# Reading a nanobody interface on the ribonuclease P protein, one mutation at a time

The starting design is a 118-residue nanobody (VHH) that sits against the ribonuclease P protein component from Chloroflexota, mostly through CDR1, with help from CDR2 and CDR3. Every structure here is computed, and every verdict on binding comes from a prediction of the interface rather than a measurement.

Target sequence: MQSRFRLSEDKRFAEIHREGLSVANRLLVVRVLQNGLSHNRYAFMVSKRLGNAVTRNKIRRRLREVVRNTRVTTGWDAVFIVRKGAEFADFTALRQSAQNVLDRANILDEHSEKETL

Starting nanobody: QVQLVETGGGLVQAGGSLRLSCATSGFTIRGYIMGWYRQAPGKERELVASITSGGSTDYADSVKGRFTISRDNAKNTISLEMNSLKPDDTAVYYCNIVGGGRLRELNWGQGTQVTVSS

Computed backbone of the complex, before any changes:
């Protein structure tokens, strides 16, 4: 993921926690806040309780892949917080979980297909 | 179903005051930049005030110092206090999300008419 699409500021993380909309399911929490930019920014928080560095980096890599292939409305900061149990989920379960919380946050682009006239 | 319902408009003499209210339903405003827009006859809809989820505000030069936007994320409402009203403030006022997207484009309310007589 290119650096301009990464959240890295502690002050912004605190603001997203305080002022953002939180949506959760069994595997993930997402916190979303409009940023006023022409692009989205993402963070993936994976606690050490979920496993070793190899396991945690695998979860992050899979979530980055899901987000890269998901049409998210422009102008959002999104923090994914990975819940216990996600270390045992396969890629399909993790993708469905991520898409579910993004959809319930109302930030998915619903019209991704060509018009079928 | 997303709804945005504007109230509080009316007829007022120049120099007077009004307070507009926007009740939102079908989504939560928390996390969104919200704004008040206005549209005078024959003109395009313009943003006059915006407020971030955390309460930071911005105003068009034409209303700065006279209008105050506020929000209540728990009640899902946005307000606009309008003071020192001028005939040029006559318009239909709308609330909505600031920025692009289908949520804004599909969900404009009917607005509330503000008429300022000289």
């Amino acid at each position: 993921m290119q650096s301009r699409f990464r959240l890295s500021e502690d002050k912004r993380f605190a603001e997203i926690h305080r002022e953002g909309l939180s949506v959760a399911n069994r595997l993930l929490v997402v916190r979303v806040l409009q940023n006023g930019l022409s692009h989205n920014r993402y963070a993936f928080m994976v606690s050490k309780r979920l496993g070793n560095a190899v396991t945690r980096n695998k979860i992050r890599r899979r979530l980055r892949e899901v987000v890269r292939n998901t049409r998210v409305t422009t102008g959002w900061d999104a923090v994914f917080i990975v819940r216990k149990g996600a270390e045992f989920a396969d890629f399909t379960a993790l993708r469905q979980s991520a898409q579910n919380v993004l959809d319930r946050a109302n930030i998915l682009d619903e019209h991704s297909e060509k018009e079928t006239l | 179903q997303v709804q945005l319902v504007e109230t509080g408009g009316g007829l007022v003499q120049a120099g007077g005051s009004l307070r507009l209210s926007c009740a939102t339903s079908g989504f939560t405003i928390r996390g969104y930049i919200m704004g008040w827009y206005r549209q005078a006859p024959g003109k395009e809809r313009e943003l006059v005030a915006s407020i971030t989820s955390g309460g930071s505000t911005d105003y068009a030069d034409s209303v700065k110092g006279r209008f105050t936007i506020s929000r209540d994320n728990a009640k899902n409402t946005i307000s606009l206090e309008m003071n020192s009203l001028k005939p040029d403030d006559t318009a239909v006022y709308y609330c909505n999300i600031v920025g692009g997207g289908r949520l804004r484009e599909l969900n404009w309310g009917q607005g509330t008419q503000v008429t300022v007589s000289s």

Numbering runs sequentially along each chain and follows no antibody scheme. In CDR1, T28 rests on target L21, R30 hydrogen-bonds to the backbone of target R18 and lies along E19, G20 and L21, and Y32 leans on target W76. Binder G31, I33 and V98 all make backbone hydrogen bonds with Q34, on a target strand. In CDR2, S53 bonds to the backbone of target E19, while R102 in CDR3 bonds to target H111.

Each round mutates the parent sequence, meaning the best design so far, and is judged against it.

## Round 1: S53->H

With S53->H in CDR2, the modelled interaction gets much weaker. The serine sits against target E19 and hydrogen-bonds to its backbone, whereas the histidine variant cannot be placed with confidence. A ring may be too bulky for a spot that suits a small hydroxyl, though there are no reliable new contacts to check. S53 stays.

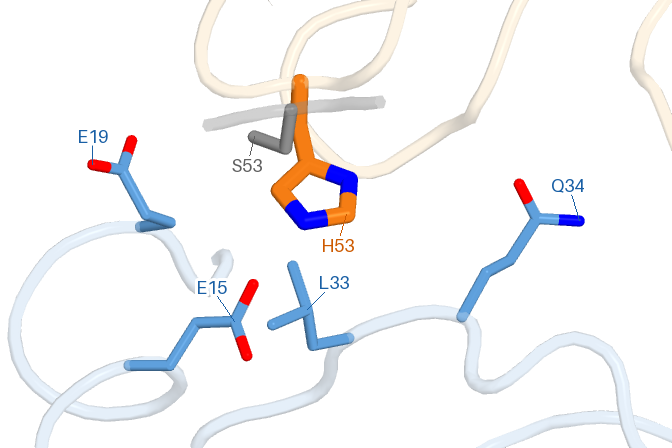
S53->H near target E15, E19, L33 and Q34, with the old side chain in gray, the new one in orange and target residues in blue. Throughout, dashed lines are the polar contacts of just the one model drawn; the text goes by what most predictions agree on, which may be fewer bonds.

## Round 2: G100->P

G100->P in CDR3 makes the modelled interaction stronger. The glycine has no lasting contact with the target, but the proline settles against T74 in a target loop. Proline adds nonpolar surface and restricts the backbone, so the gain could come from packing, a stiffer CDR3, or both. P100 joins the parent sequence.

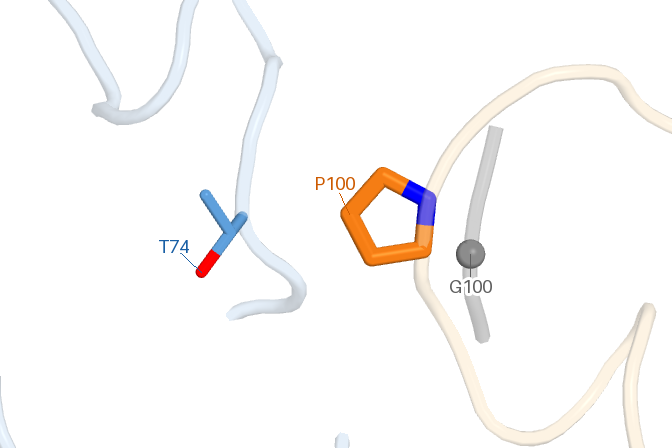
G100->P beside target T74.

## Round 3: I33->F

After I33->F in CDR1, the modelled interaction is far weaker. Phenylalanine keeps the isoleucine's backbone hydrogen bond and packing with target Q34, and also reaches N35 and G36. Elsewhere, however, binder S53 loses its bond to the backbone of target E19. The larger ring plausibly shifts the nanobody, gaining local contact at the expense of CDR2. I33 is retained.

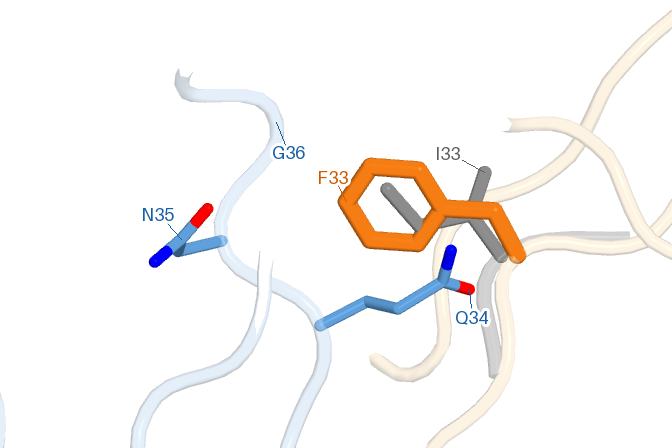
I33->F with target Q34, N35 and G36.

## Round 4: R30->I

R30->I in CDR1 leaves the modelled interaction about the same. Arginine bonds to the backbone of target R18 and touches G20, while isoleucine lies against target L21 instead. Either the hydrophobic contact makes up for the lost bond, or that bond contributes little. The parent sequence keeps R30.

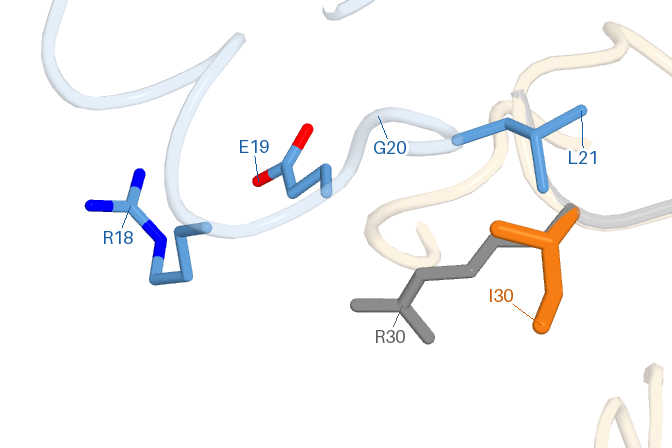
R30->I alongside target R18, E19, G20 and L21.

## Round 5: R102->L

The mutation R102->L in CDR3 weakens the modelled interaction. In the current parent sequence, the arginine only grazes target D109, while leucine presses against both D109 and E110. These loop residues are acidic, so a likely explanation is that a greasy side chain suits them less than a flexible, positive one. R102 remains.

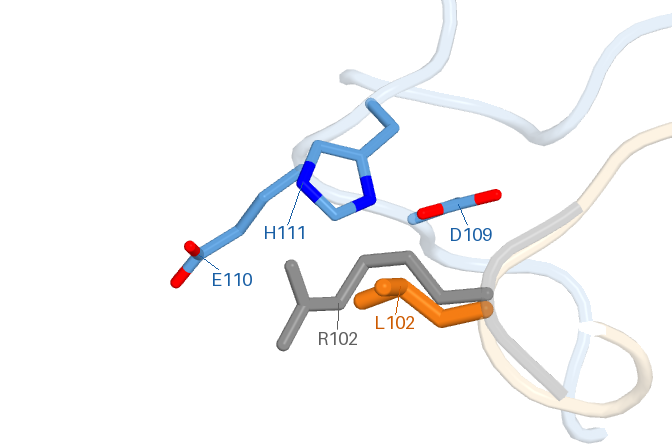
R102->L near target D109, E110 and H111.

## Round 6: V98->I

V98->I lengthens a CDR3 side chain by one carbon, and the modelled interaction gets weaker. Both residues make the same backbone hydrogen bond to target Q34, so the contacts do not explain the loss. The valine is kept.

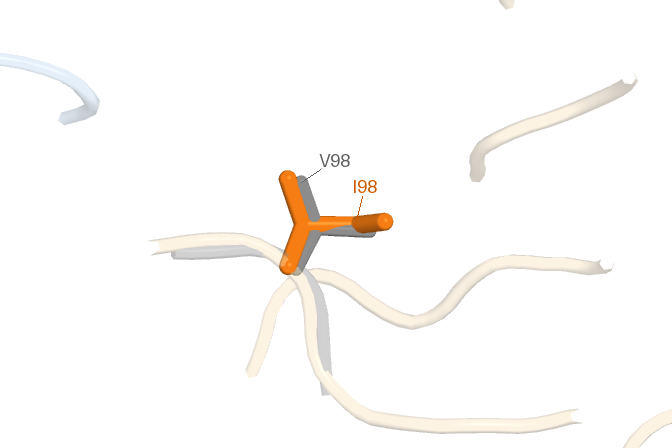
V98->I, with no target residue near enough to be drawn.

## Round 7: T28->I

With T28->I in CDR1, the modelled interaction hardly changes. Threonine and isoleucine are both beta-branched, and both rest on L21 in a target strand, which suggests the hydroxyl is dispensable. A salt bridge also appears between binder R102 and target E113, without any net benefit. T28 stays in place.

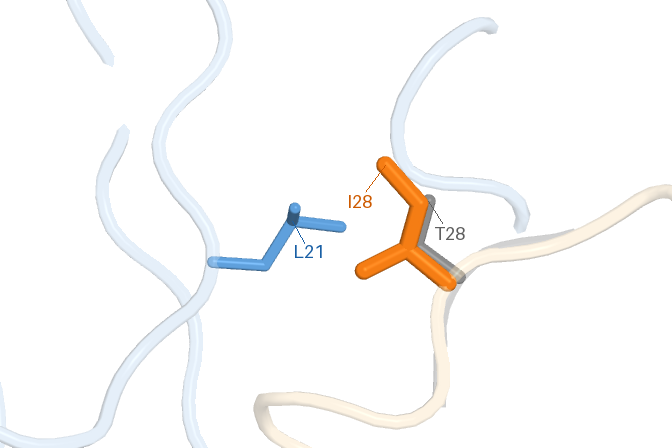
T28->I next to target L21.

## Round 8: R30->D

R30->D reverses a charge in CDR1, and the modelled interaction becomes much weaker. Where arginine contacts target R18 and G20, the aspartate variant has no trustworthy docked arrangement. Since neutral isoleucine is tolerated, losing the positive charge is unlikely to be the whole cause. Repulsion from nearby target E19 is a more plausible one. The mutation is dropped.

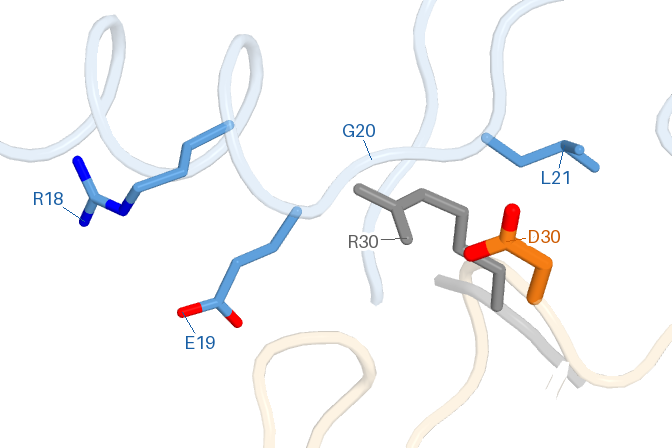
R30->D with target R18, E19, G20 and L21.

## Round 9: Y32->R

Y32->R in CDR1 strengthens the modelled interaction. In the parent sequence, tyrosine lies against target W76 and hydrogen-bonds to the backbones of target A105 and N106. Arginine has the same partners, so the contacts alone do not account for the gain. Its guanidinium group may make a cation-pi interaction with the tryptophan and be a better donor to backbone carbonyls. R32 is carried forward along with P100.

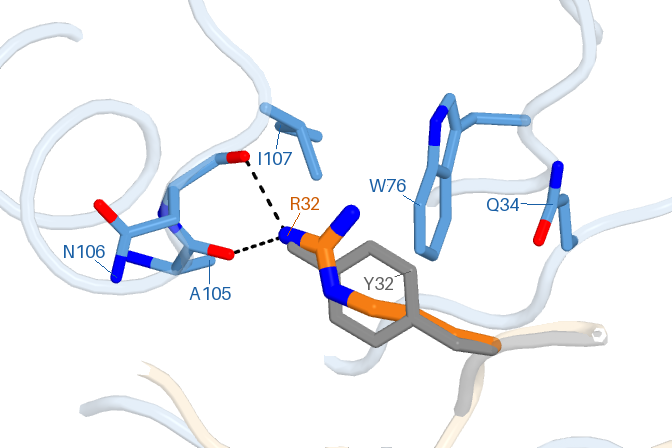
Y32->R among target Q34, W76, A105, N106 and I107.

## Round 10: G99->W

Following G99->W in CDR3, the modelled interaction weakens sharply. Glycine just brushes target Q34, whereas tryptophan spreads over Q34, T73 and W76, and binder P100 picks up target L37. The added bulk may crowd the hydrogen bonds around target Q34, or the loop may need a backbone shape that glycine adopts easily. The parent sequence holds on to G99.

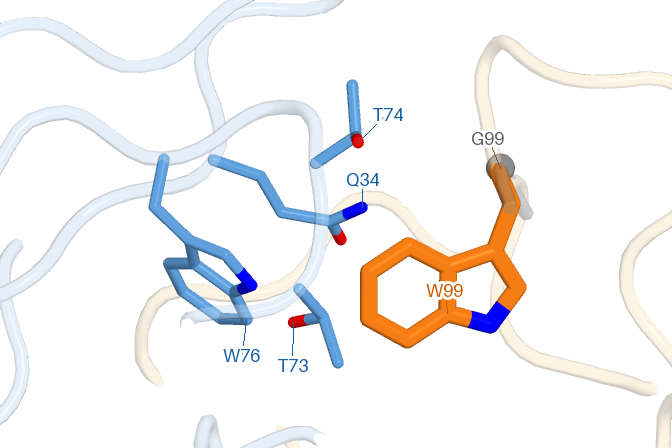
G99->W with target Q34, T73, T74 and W76.

## Round 11: L106->G

L106->G removes a CDR3 side chain, and the modelled interaction holds steady. Neither residue has a persistent contact with the target, which probably explains the indifference. Binder R102 gains a contact with target H111, to no evident effect. L106 is kept.

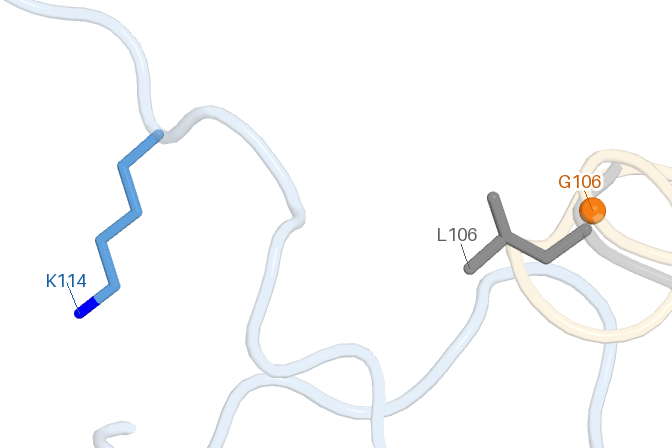
Binder L106->G shown with target K114.

## Round 12: S53->L

S53->L in CDR2 gives a far weaker modelled interaction. Leucine touches target E19 and L33, but its side chain cannot replace the serine's hydrogen bond to the E19 backbone. Taken with the histidine result, this suggests that the position needs a small residue able to bond at close range. Serine stays.

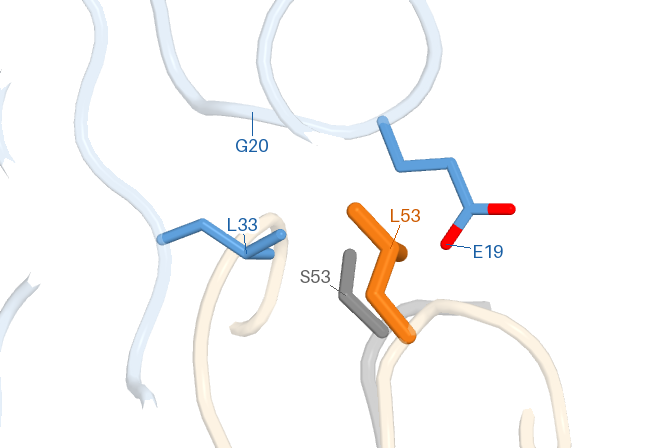
S53->L beside target E19, G20 and L33.

## Round 13: G31->D

With G31->D in CDR1, the modelled interaction gets much weaker. Glycine pairs backbone to backbone with target Q34, and the prediction finds no dependable placement for the aspartate variant. Such a close approach to a strand probably leaves little room for a side chain, especially a charged one that would have to shed water. G31 is retained.

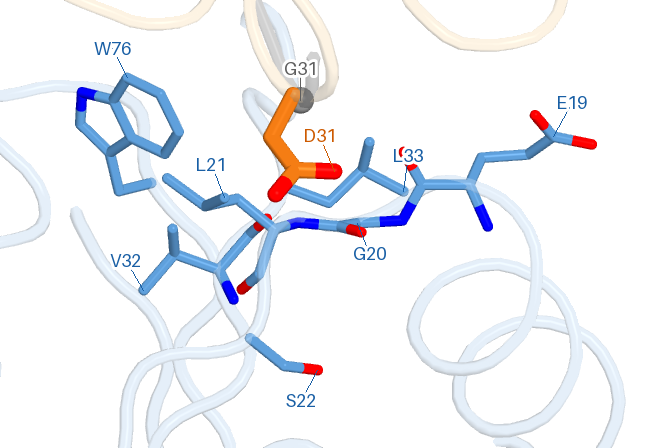
G31->D, with the variant laid onto the parent sequence's pose, among target E19, G20, L21, S22, V32, L33 and W76.

## Round 14: R32->H

R32->H in CDR1 leaves the modelled interaction weaker. Histidine still meets target W76, but the bonds to the backbones of target A105 and N106 disappear. Binder R102 gains contact with target D109, which does not make up the difference. Tyrosine and arginine both reach those backbone groups, so histidine is probably too short. R32 remains.

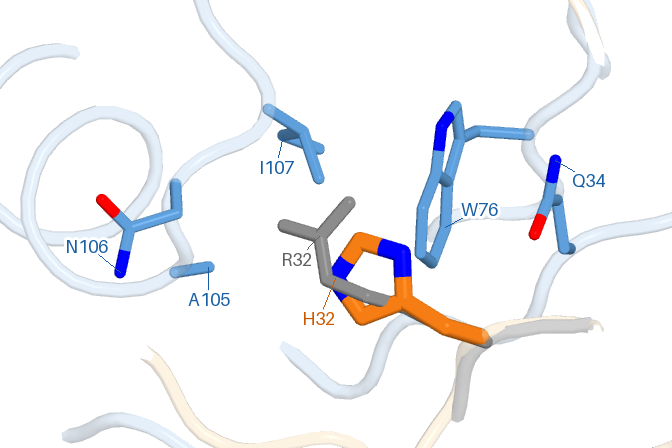
R32->H with target Q34, W76, A105, N106 and I107.

## Round 15: I97->L

I97->L, at the base of CDR3, makes no appreciable difference to the modelled interaction. Isoleucine only skims target Q34, and leucine has no consistent target contact. A swap between similar hydrophobic residues seems to matter little at this fringe of the interface. The parent sequence keeps I97.

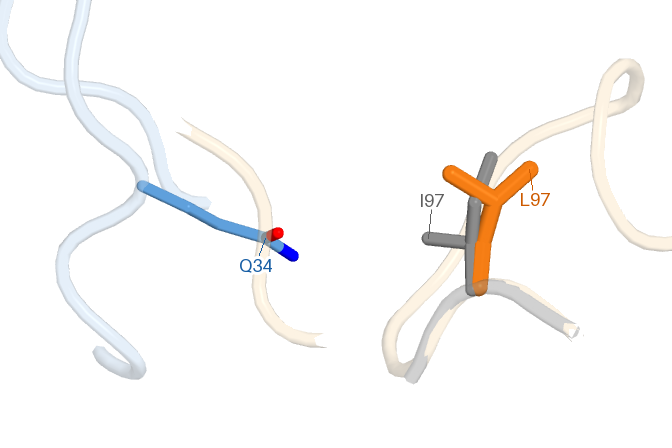
I97->L near target Q34.

## Round 16: R30->K

After R30->K in CDR1, the modelled interaction is essentially unchanged. Arginine here bonds to the backbones of target R18 and G20, while lysine lies along E19 and G20 without those bonds. As with isoleucine, this implies that the arginine's hydrogen bonds are replaceable. Lysine is not adopted.

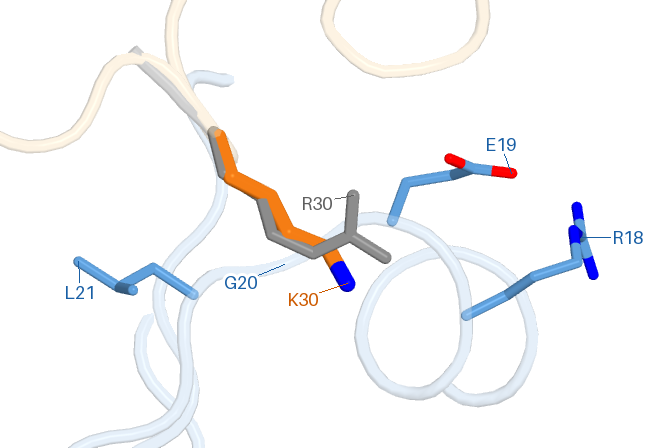
R30->K alongside target R18, E19, G20 and L21.

## The resulting design and what the target asks for

The best design overall is Y32->R + G100->P, with a confidently predicted interface and a modelled interaction far stronger than that of the start.

Final nanobody: QVQLVETGGGLVQAGGSLRLSCATSGFTIRGRIMGWYRQAPGKERELVASITSGGSTDYADSVKGRFTISRDNAKNTISLEMNSLKPDDTAVYYCNIVGPGRLRELNWGQGTQVTVSS

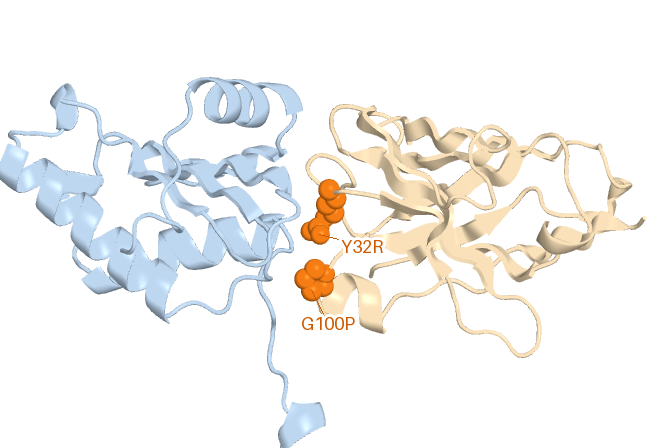
The whole final complex, with the target in pale blue, the nanobody in pale orange and the side chains from Y32->R + G100->P as orange spheres.

The predictions favor a binder that holds target Q34 through backbone hydrogen bonds from G31, I33 and V98. Around that core, they favor a long hydrogen-bond donor at binder position 32, with arginine the best of those tried, lying on target W76 and reaching the backbones of A105 and N106. They also prefer proline at binder position 100 against target T74, and a small serine at 53 bonded to the backbone of target E19.

The edges are more forgiving in the models. Binder position 28 accepts threonine or isoleucine against target L21, and position 30 accepts arginine, lysine or isoleucine. The predictions disfavor aspartate at binder 30 or 31, leucine in place of R102 beside the target's acidic loop, and the larger side chains tried at binder 33, 53, 98 and 99, even when they touch more of the target.